# Nanobody variants against an archaeal KEOPS complex subunit

Target, a KEOPS complex subunit from Archaea: MNSLQHPIIKSSIEIRLRTAEEAEVVSRALKPDDKPVPPGLEVETKQLDNTVVVEIFCSRGFASFLATVDDVLRMAAASEKVLQSISPKHRDI

Starting nanobody, numbered sequentially along the chain: QLQLQESGPGLVKPSETLSLTCTVSGGSISSRDYKWSWIRQPPGKGLEWIGHILGGYMFVYNPSLKNRVTISVDTSKNQFSLKLSSVTAADTAVYYCARDDLFTGVIDSRGQGTLVTVSS

Predicted structure:
Amino acid sequence: MNSLQHPIIKSSIEIRLRTAEEAEVVSRALKPDDKPVPPGLEVETKQLDNTVVVEIFCSRGFASFLATVDDVLRMAAASEKVLQSISPKHRDI
Amino acid sequence: QLQLQESGPGLVKPSETLSLTCTVSGGSISSRDYKWSWIRQPPGKGLEWIGHILGGYMFVYNPSLKNRVTISVDTSKNQFSLKLSSVTAADTAVYYCARDDLFTGVIDSRGQGTLVTVSS
């Protein structure tokens, strides 16, 4: 029995950094490697000035969408932590 | 004792911007362990997720509300805010702020909610 199709979920995650240089580092860290993604899931990472935008297109169901969001959030948090380890202490905040 | 408290105007005119602030005590909105969310419940309907913020800088919004939603943060006041633009009567609801554990995905705290009515 074929599964009923899930609706396509389109969403984005905005990661607001302080500089375009920081956004470039985070954007590179979030780009998918050359390995294929599961069917029904597309993740694209783009940079706009100081902001990294991760676009998610998911037709695998809402639970899979949320898991993907959380994975991206975890990866972004890890890359931002690396930025803090190499950045001068005098950054704002 | 984590506490969340919504504040803002209870009446908003159509086409204007709904604006709410959540004040958090007993926890830090900068923690990367938690998502800080806005949710709402229209009269006679279920809860609808609006969006959330993690770590003070990562924002996710409900696609059905797309370009109308902005969530912002003021870490010095331990507050996060919601702006919903171009409101209509369909945006009348009880609005809640909440904390979700990033790893379990469960809401573990919620404010009491505030009714916002969109009316002429």
């Amino acid at each position: 029995m074929n599964s009923l199709q899930h609706p396509i979920i389109k969403s984005s995650i905005e990661i607001r950094l302080r500089t375009a240089e920081e956004a470039e580092v985070v954007s590179r860290a979030l780009k998918p490697d050359d390995k294929p993604v599961p069917p029904g899931l597309e993740v694209e990472t783009k940079q706009l000035d100081n902001t990294v935008v991760v676009e998610i297109f998911c037709s695998r169901g809402f639970a899979s969408f949320l898991a993907t969001v959380d994975d991206v959030l975890r990866m972004a948090a890890a890359s931002e932590k690396v930025l803090q380890s190499i950045s001068p202490k005098h950054r704002d905040i | 004792q984590l506490q969340l408290q919504e504040s803002g105007p209870g009446l908003v005119k159509p086409s204007e911007t709904l604006s709410l602030t959540c004040t958090v005590s007993g926890g830090s909105i900068s923690s990367r362990d938690y998502k800080w969310s806005w949710i709402r419940q229209p009269p006679g309907k279920g809860l609808e997720w609006i969006g959330h913020i993690l770590g003070g800088y990562m924002f996710v919004y409900n696609p059905s509300l797309k370009n109308r939603v902005t969530i912002s943060v003021d870490t010095s006041k331990n507050q996060f805010s919601l702006k919903l633009s171009s409101v209509t009567a369909a945006d009348t609801a009880v609005y809640y702020c909440a904390r979700d554990d990033l790893f379990t995905g469960v809401i573990d705290s919620r404010g009491q909610g505030t009714l916002v009515t969109v009316s002429s």

All structures and binding effects described here come from computational prediction, not laboratory measurement.

## Round 1: Y57F + F103D

Y57F + F103D is predicted to give a better binder than the starting design. In CDR2, Phe57 keeps the tyrosine's packing against target Ile15 and Glu80 and its backbone hydrogen bond with Arg16, and adds packing against Arg16 and Leu17. In CDR3, Phe103 rests against target Arg74, whereas Asp103 only grazes it.

Dropping the hydroxyl may let the ring settle closer, and an acid may suit the nearby arginine, but the effects cannot be separated. Both changes enter the working design.

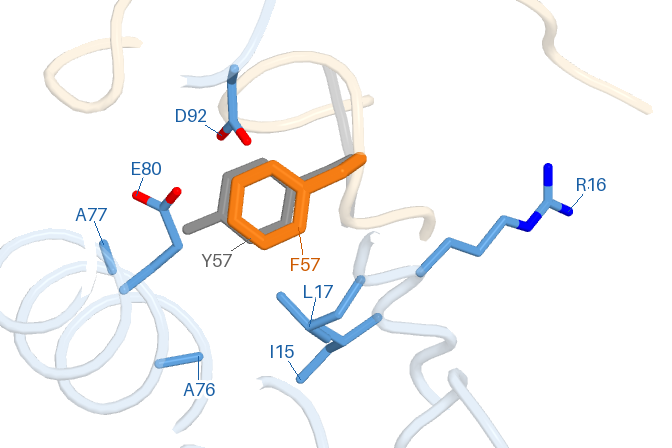
Y57F beside target Ile15, Arg16, Leu17 and Glu80, with the old side chain gray, the new one orange and target residues blue. Here and below, any dashes link polar atoms that lie close in one sampled model; some don't hold up in repeat predictions, and the text doesn't count them.

## Round 2: K35N + Y61W

Predicted binding deteriorates sharply after K35N + Y61W. In the working design, CDR1 Lys35 forms a salt bridge with target Asp70, and CDR2 Tyr61 makes a backbone hydrogen bond to target Ser11. The variant cannot be placed reliably, so its contacts are unknown. Either the lost charge or the bulkier ring could be responsible, and neither change is kept.

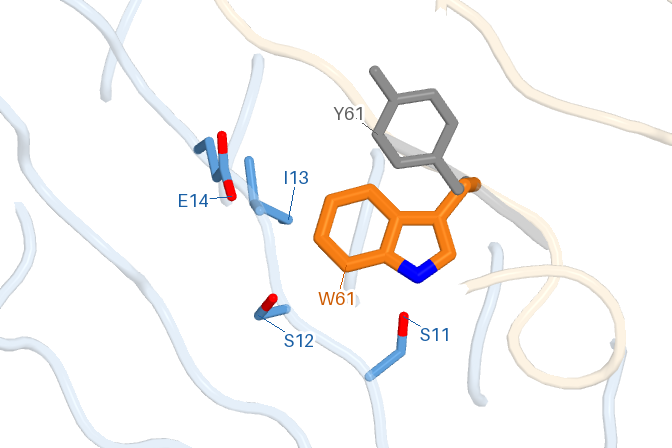
Y61W, laid onto the earlier design's pose, near target Ser11 to Glu14.

## Round 3: K35N

For K35N alone, computed binding is much lower, again without a dependable pose. This change is therefore damaging even without Y61W. Asparagine is neutral and shorter than lysine, so it probably cannot replace the charge pairing with target Asp70. The binder keeps Lys35.

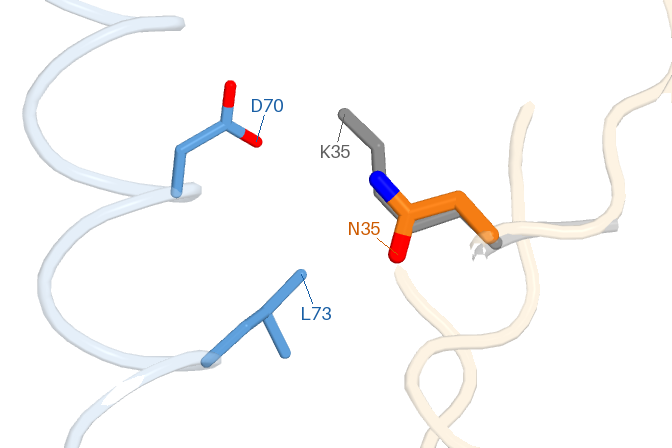
K35N, overlaid on the earlier pose, with target Asp70 and Leu73.

## Round 4: F59Y + D103T

Predicted affinity is compromised by F59Y + D103T. Like the phenylalanine before it, CDR2 Tyr59 pairs its backbone with target Glu14 and lies against Arg16. Binder Thr103, like the aspartate, hardly reaches target Arg74. These unchanged contacts do not explain the decline, although losing a negative charge near that arginine might contribute. Both changes are dropped.

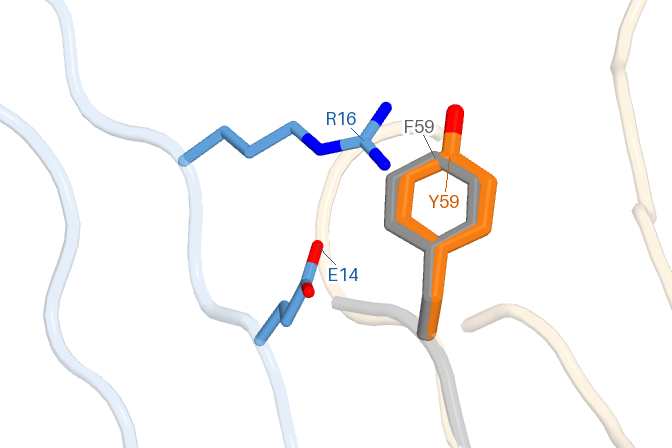
F59Y beside target Glu14 and Arg16.

## Round 5: R32H + F59Q

In the model, R32H + F59Q appears to leave the nanobody worse at binding. The salt bridge from CDR1 Arg32 to target Glu80 gives way to a hydrogen bond and packing from histidine. Binder Gln59 retains the backbone bond to target Glu14 but loses the ring's packing against Arg16. Elsewhere, binder Asp33 gains a salt bridge with target Lys81, while binder Phe57 loses contact with target Leu17.

The gains apparently fail to offset the losses, and the working design stands.

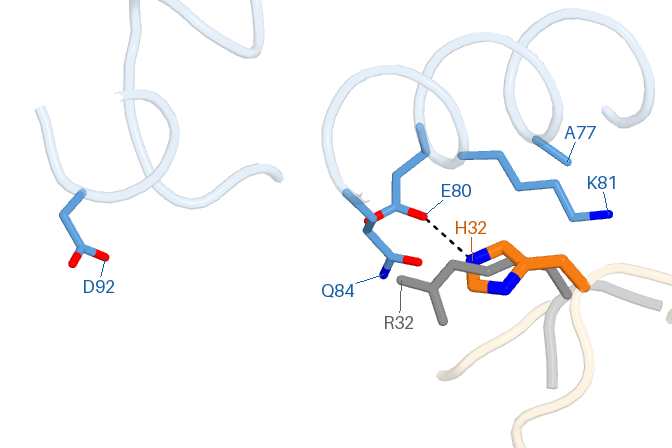
R32H near target Ala77, Glu80, Lys81 and Gln84.

## Round 6: V60I

V60I is predicted to give a far poorer binder than the working design. CDR2 Val60 sits against target Ile13, Val69 and Leu73, a hydrophobic patch where strand meets helix. Isoleucine suits that chemistry, but its extra carbon may not fit. With no trustworthy pose for the variant, crowding remains an inference. The change is discarded.

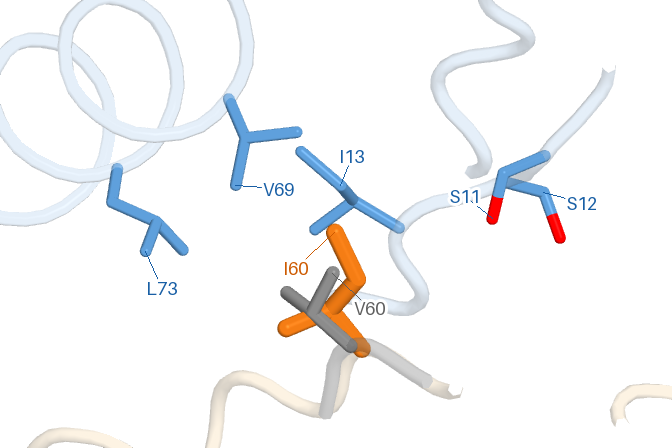
V60I with target Ile13, Val69 and Leu73.

## Round 7: V60T

Modelled binding improves after V60T. Thr60 keeps valine's contacts with target Ile13 and Val69 but no longer packs against Leu73. Meanwhile, framework Trp49 gains packing against target Phe65, and CDR3 Leu102 against target Asp70.

Threonine has nearly valine's shape, with a hydroxyl replacing a methyl. Taken with Round 6, this suggests that compactness matters more here than hydrophobicity, perhaps because it lets neighbouring residues settle onto the target. Thr60 joins the working design.

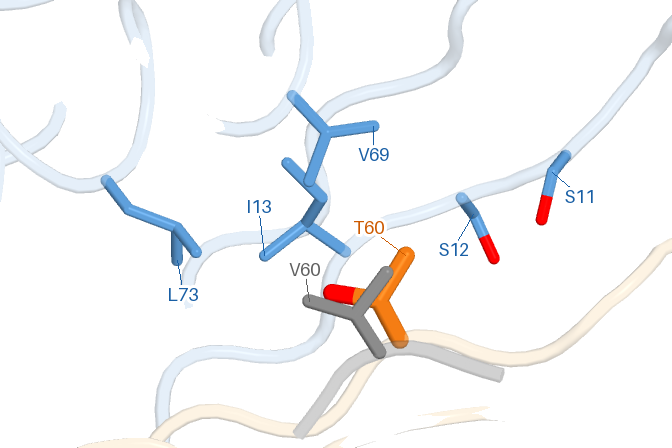
V60T with target Ile13, Val69 and Leu73.

## Round 8: L102I + G105E

For L102I + G105E, expected binding is much lower. Beforehand, CDR3 Leu102 lies across target Asp70, Leu73 and Arg74, with a backbone hydrogen bond to Arg74, and binder Gly105 just brushes Asp70. No reliable complex emerges for the variant. Isoleucine's branch near the backbone could disturb the packing, and glutamate would bring bulk and like charge toward target Asp70. Neither change is retained.

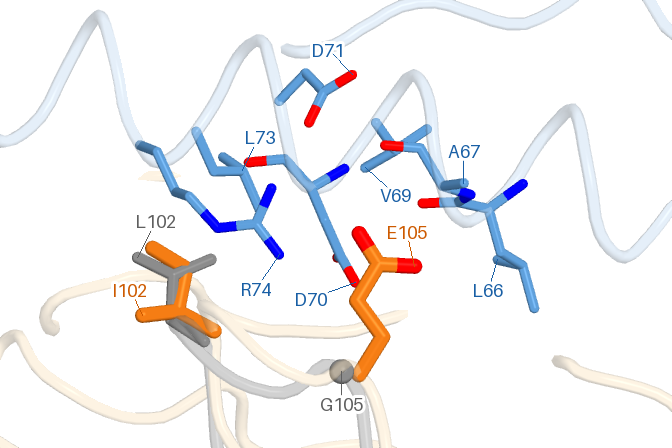
L102I + G105E, laid onto the earlier pose, near target Asp70, Leu73 and Arg74.

## Round 9: R32G + L102I

Predicted affinity is severely compromised by R32G + L102I, and the binder's placement becomes uncertain. Glycine removes the side chain that pairs with target Glu80, while isoleucine reshapes the one lying on target Leu73 and Arg74. L102I is shared with the previous round, which makes it suspect, but neither round isolates it. The working design is unchanged.

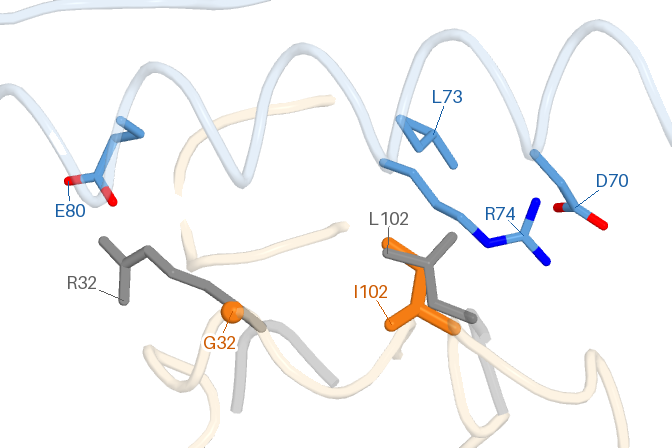
R32G + L102I with target Asp70, Leu73, Arg74 and Glu80.

## Round 10: F57G

In the model, F57G appears to leave the nanobody far worse at binding. Phe57 packs against target Ile15 and Glu80 and pairs its backbone with Arg16, whereas the glycine variant has no convincing pose. Glycine could in principle make the same backbone bond, so lost packing or a floppier CDR2 is the likelier cause. The change is rejected.

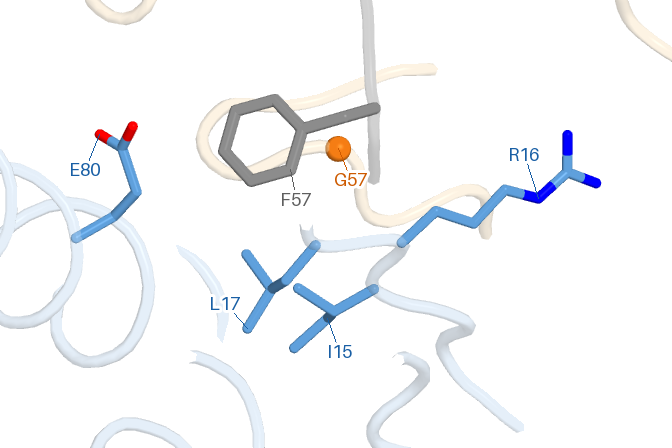
F57G, overlaid on the earlier pose, beside target Ile15, Arg16, Leu17 and Glu80.

## Round 11: R32N + T60I

R32N + T60I is expected to give a much poorer binder, and its contacts cannot be assigned with confidence. Asparagine cannot reproduce the salt bridge from binder Arg32 to target Glu80. Isoleucine enlarges the side chain facing target Ile13 and Val69, and Round 6 suggests this alone could account for the result. Neither change goes forward.

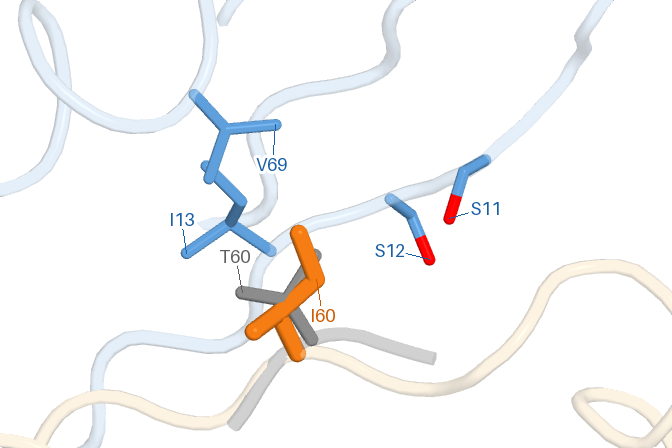
T60I near target Ser11, Ser12, Ile13 and Val69.

## Round 12: M58I

Computed binding deteriorates after M58I. CDR2 Met58 spans Ile15 on the target's strand and Leu73, Ala76 and Ala77 on its helix. Ile58 keeps all but Ala77. Further off, binder Trp49 loses target Phe62 and Phe65, and binder His52 loses target Leu73. A shorter, branched side chain may shift how the whole binder sits. Met58 stays.

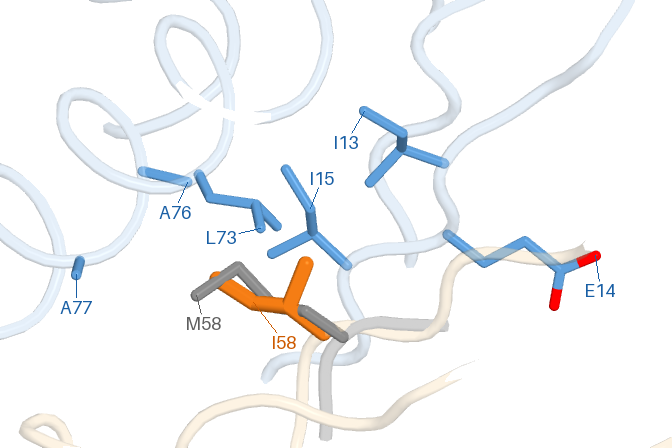
M58I among target Ile15, Leu73, Ala76 and Ala77.

## Round 13: R32Y + F57I

For R32Y + F57I, predicted binding is higher. Binder Tyr32 trades arginine's salt bridge with target Glu80 for packing along Ala77, Glu80 and Lys81. Binder Ile57 keeps the backbone bond with target Arg16 and the contact with Glu80, but gives up Ile15.

An aromatic ring can cover alanine and the carbon stems of charged side chains, which may be worth more than the charge pair. Neither change can be credited alone, and both enter the working design.

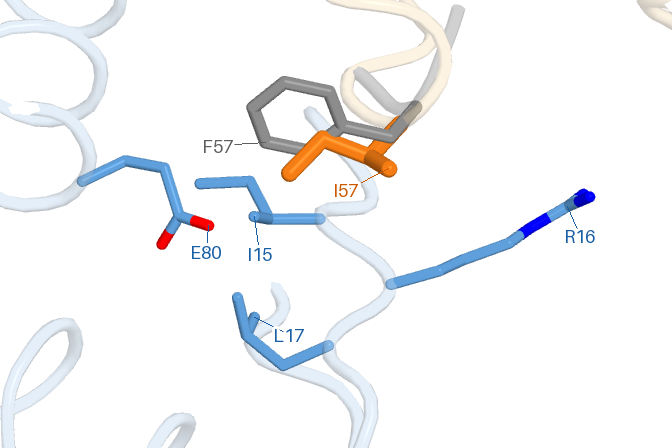
F57I beside target Ile15, Arg16, Leu17 and Glu80.

## Round 14: K35Y

Modelled affinity is badly compromised by K35Y. Binder Lys35 both pairs with target Asp70 and leans on Leu73, while the variant finds no well-defined pose. Tyrosine offers packing surface but no positive charge. Since a small amide and a large ring both fare poorly here, the salt bridge is probably what matters. Lys35 is retained.

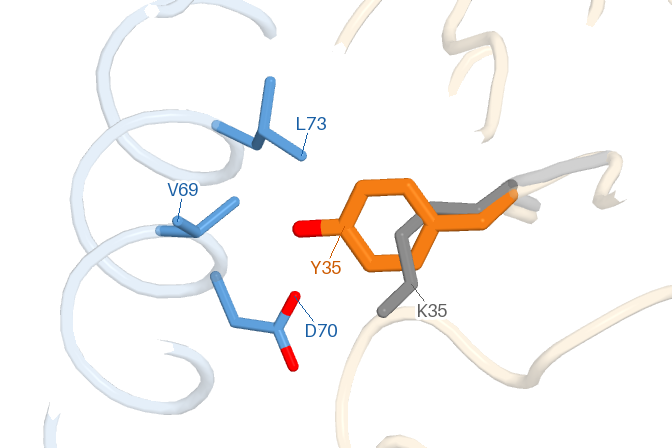
K35Y, laid onto the earlier pose, near target Val69, Asp70 and Leu73.

## Round 15: Y32G + M58I

In the model, Y32G + M58I appears to leave the nanobody much worse at binding, with no reliable placement. Glycine removes the ring covering target Ala77, Glu80 and Lys81, and isoleucine replaces the methionine against target Ile15, Leu73 and Ala76. M58I alone costs less in Round 12, so losing Tyr32 probably adds to the damage, although the backgrounds differ. Both changes are set aside.

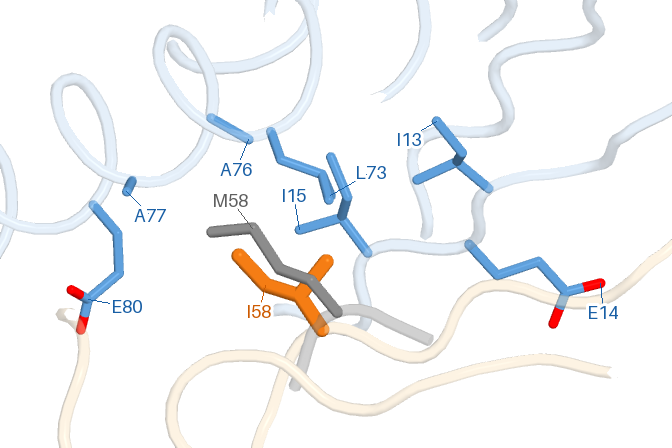
M58I near target Ile15, Leu73, Ala76 and Glu80.

## Round 16: M58V

M58V is predicted to give a far poorer binder than the working design, and no credible pose shows its new contacts. Valine may be too short to bridge target Ile15, Leu73 and Ala76 as methionine does. The milder loss with isoleucine fits a need for reach and flexibility. Met58 remains.

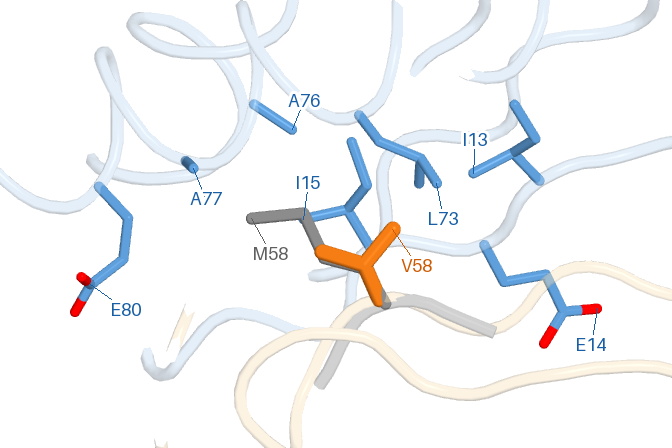
M58V among target Ile15, Leu73, Ala76 and Ala77.

## The final design

The working design from Round 13 ranks highest, differing from the start by R32Y + Y57I + V60T + F103D. It is predicted to bind far better than the starting nanobody, with moderate confidence in the modelled interface.

Final sequence: QLQLQESGPGLVKPSETLSLTCTVSGGSISSYDYKWSWIRQPPGKGLEWIGHILGGIMFTYNPSLKNRVTISVDTSKNQFSLKLSSVTAADTAVYYCARDDLDTGVIDSRGQGTLVTVSS

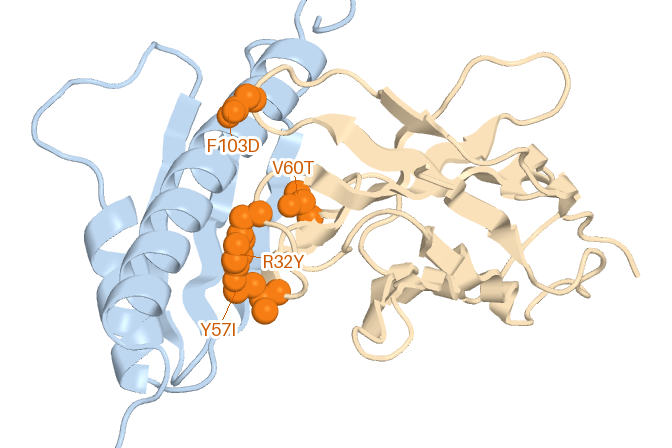
The final complex, with the target pale blue, the binder pale orange and side chains that differ from the start as orange spheres.

## What this target wants from a binder

The predictions favor a CDR2 that runs along the target's strand, with binder positions 57, 59 and 61 making backbone hydrogen bonds to target Arg16, Glu14 and Ser11. Along this stretch they prefer a substantial hydrophobic side chain at 57, flexible methionine at 58 and compact threonine at 60. Phenylalanine at 59 covers target Arg16, though its replacements are seen only in paired changes.

On the target's helical surface, the clearest preference is for binder Lys35 opposite Asp70. The best design also places Tyr32 over target Ala77, Glu80 and Lys81, Leu102 against target Leu73 and Arg74, and Asp103 near that arginine, though none is tested alone. Binder Asp33 pairs with target Lys81, while binder Trp49, His52, Leu54 and Pro63 add packing.

In the binder, the predictions argue against losing the charge at 35, glycine at 57, short branched residues at 58 and isoleucine at 60. Paired changes also cast doubt on glycine at 32, isoleucine at 102 and glutamate at 105.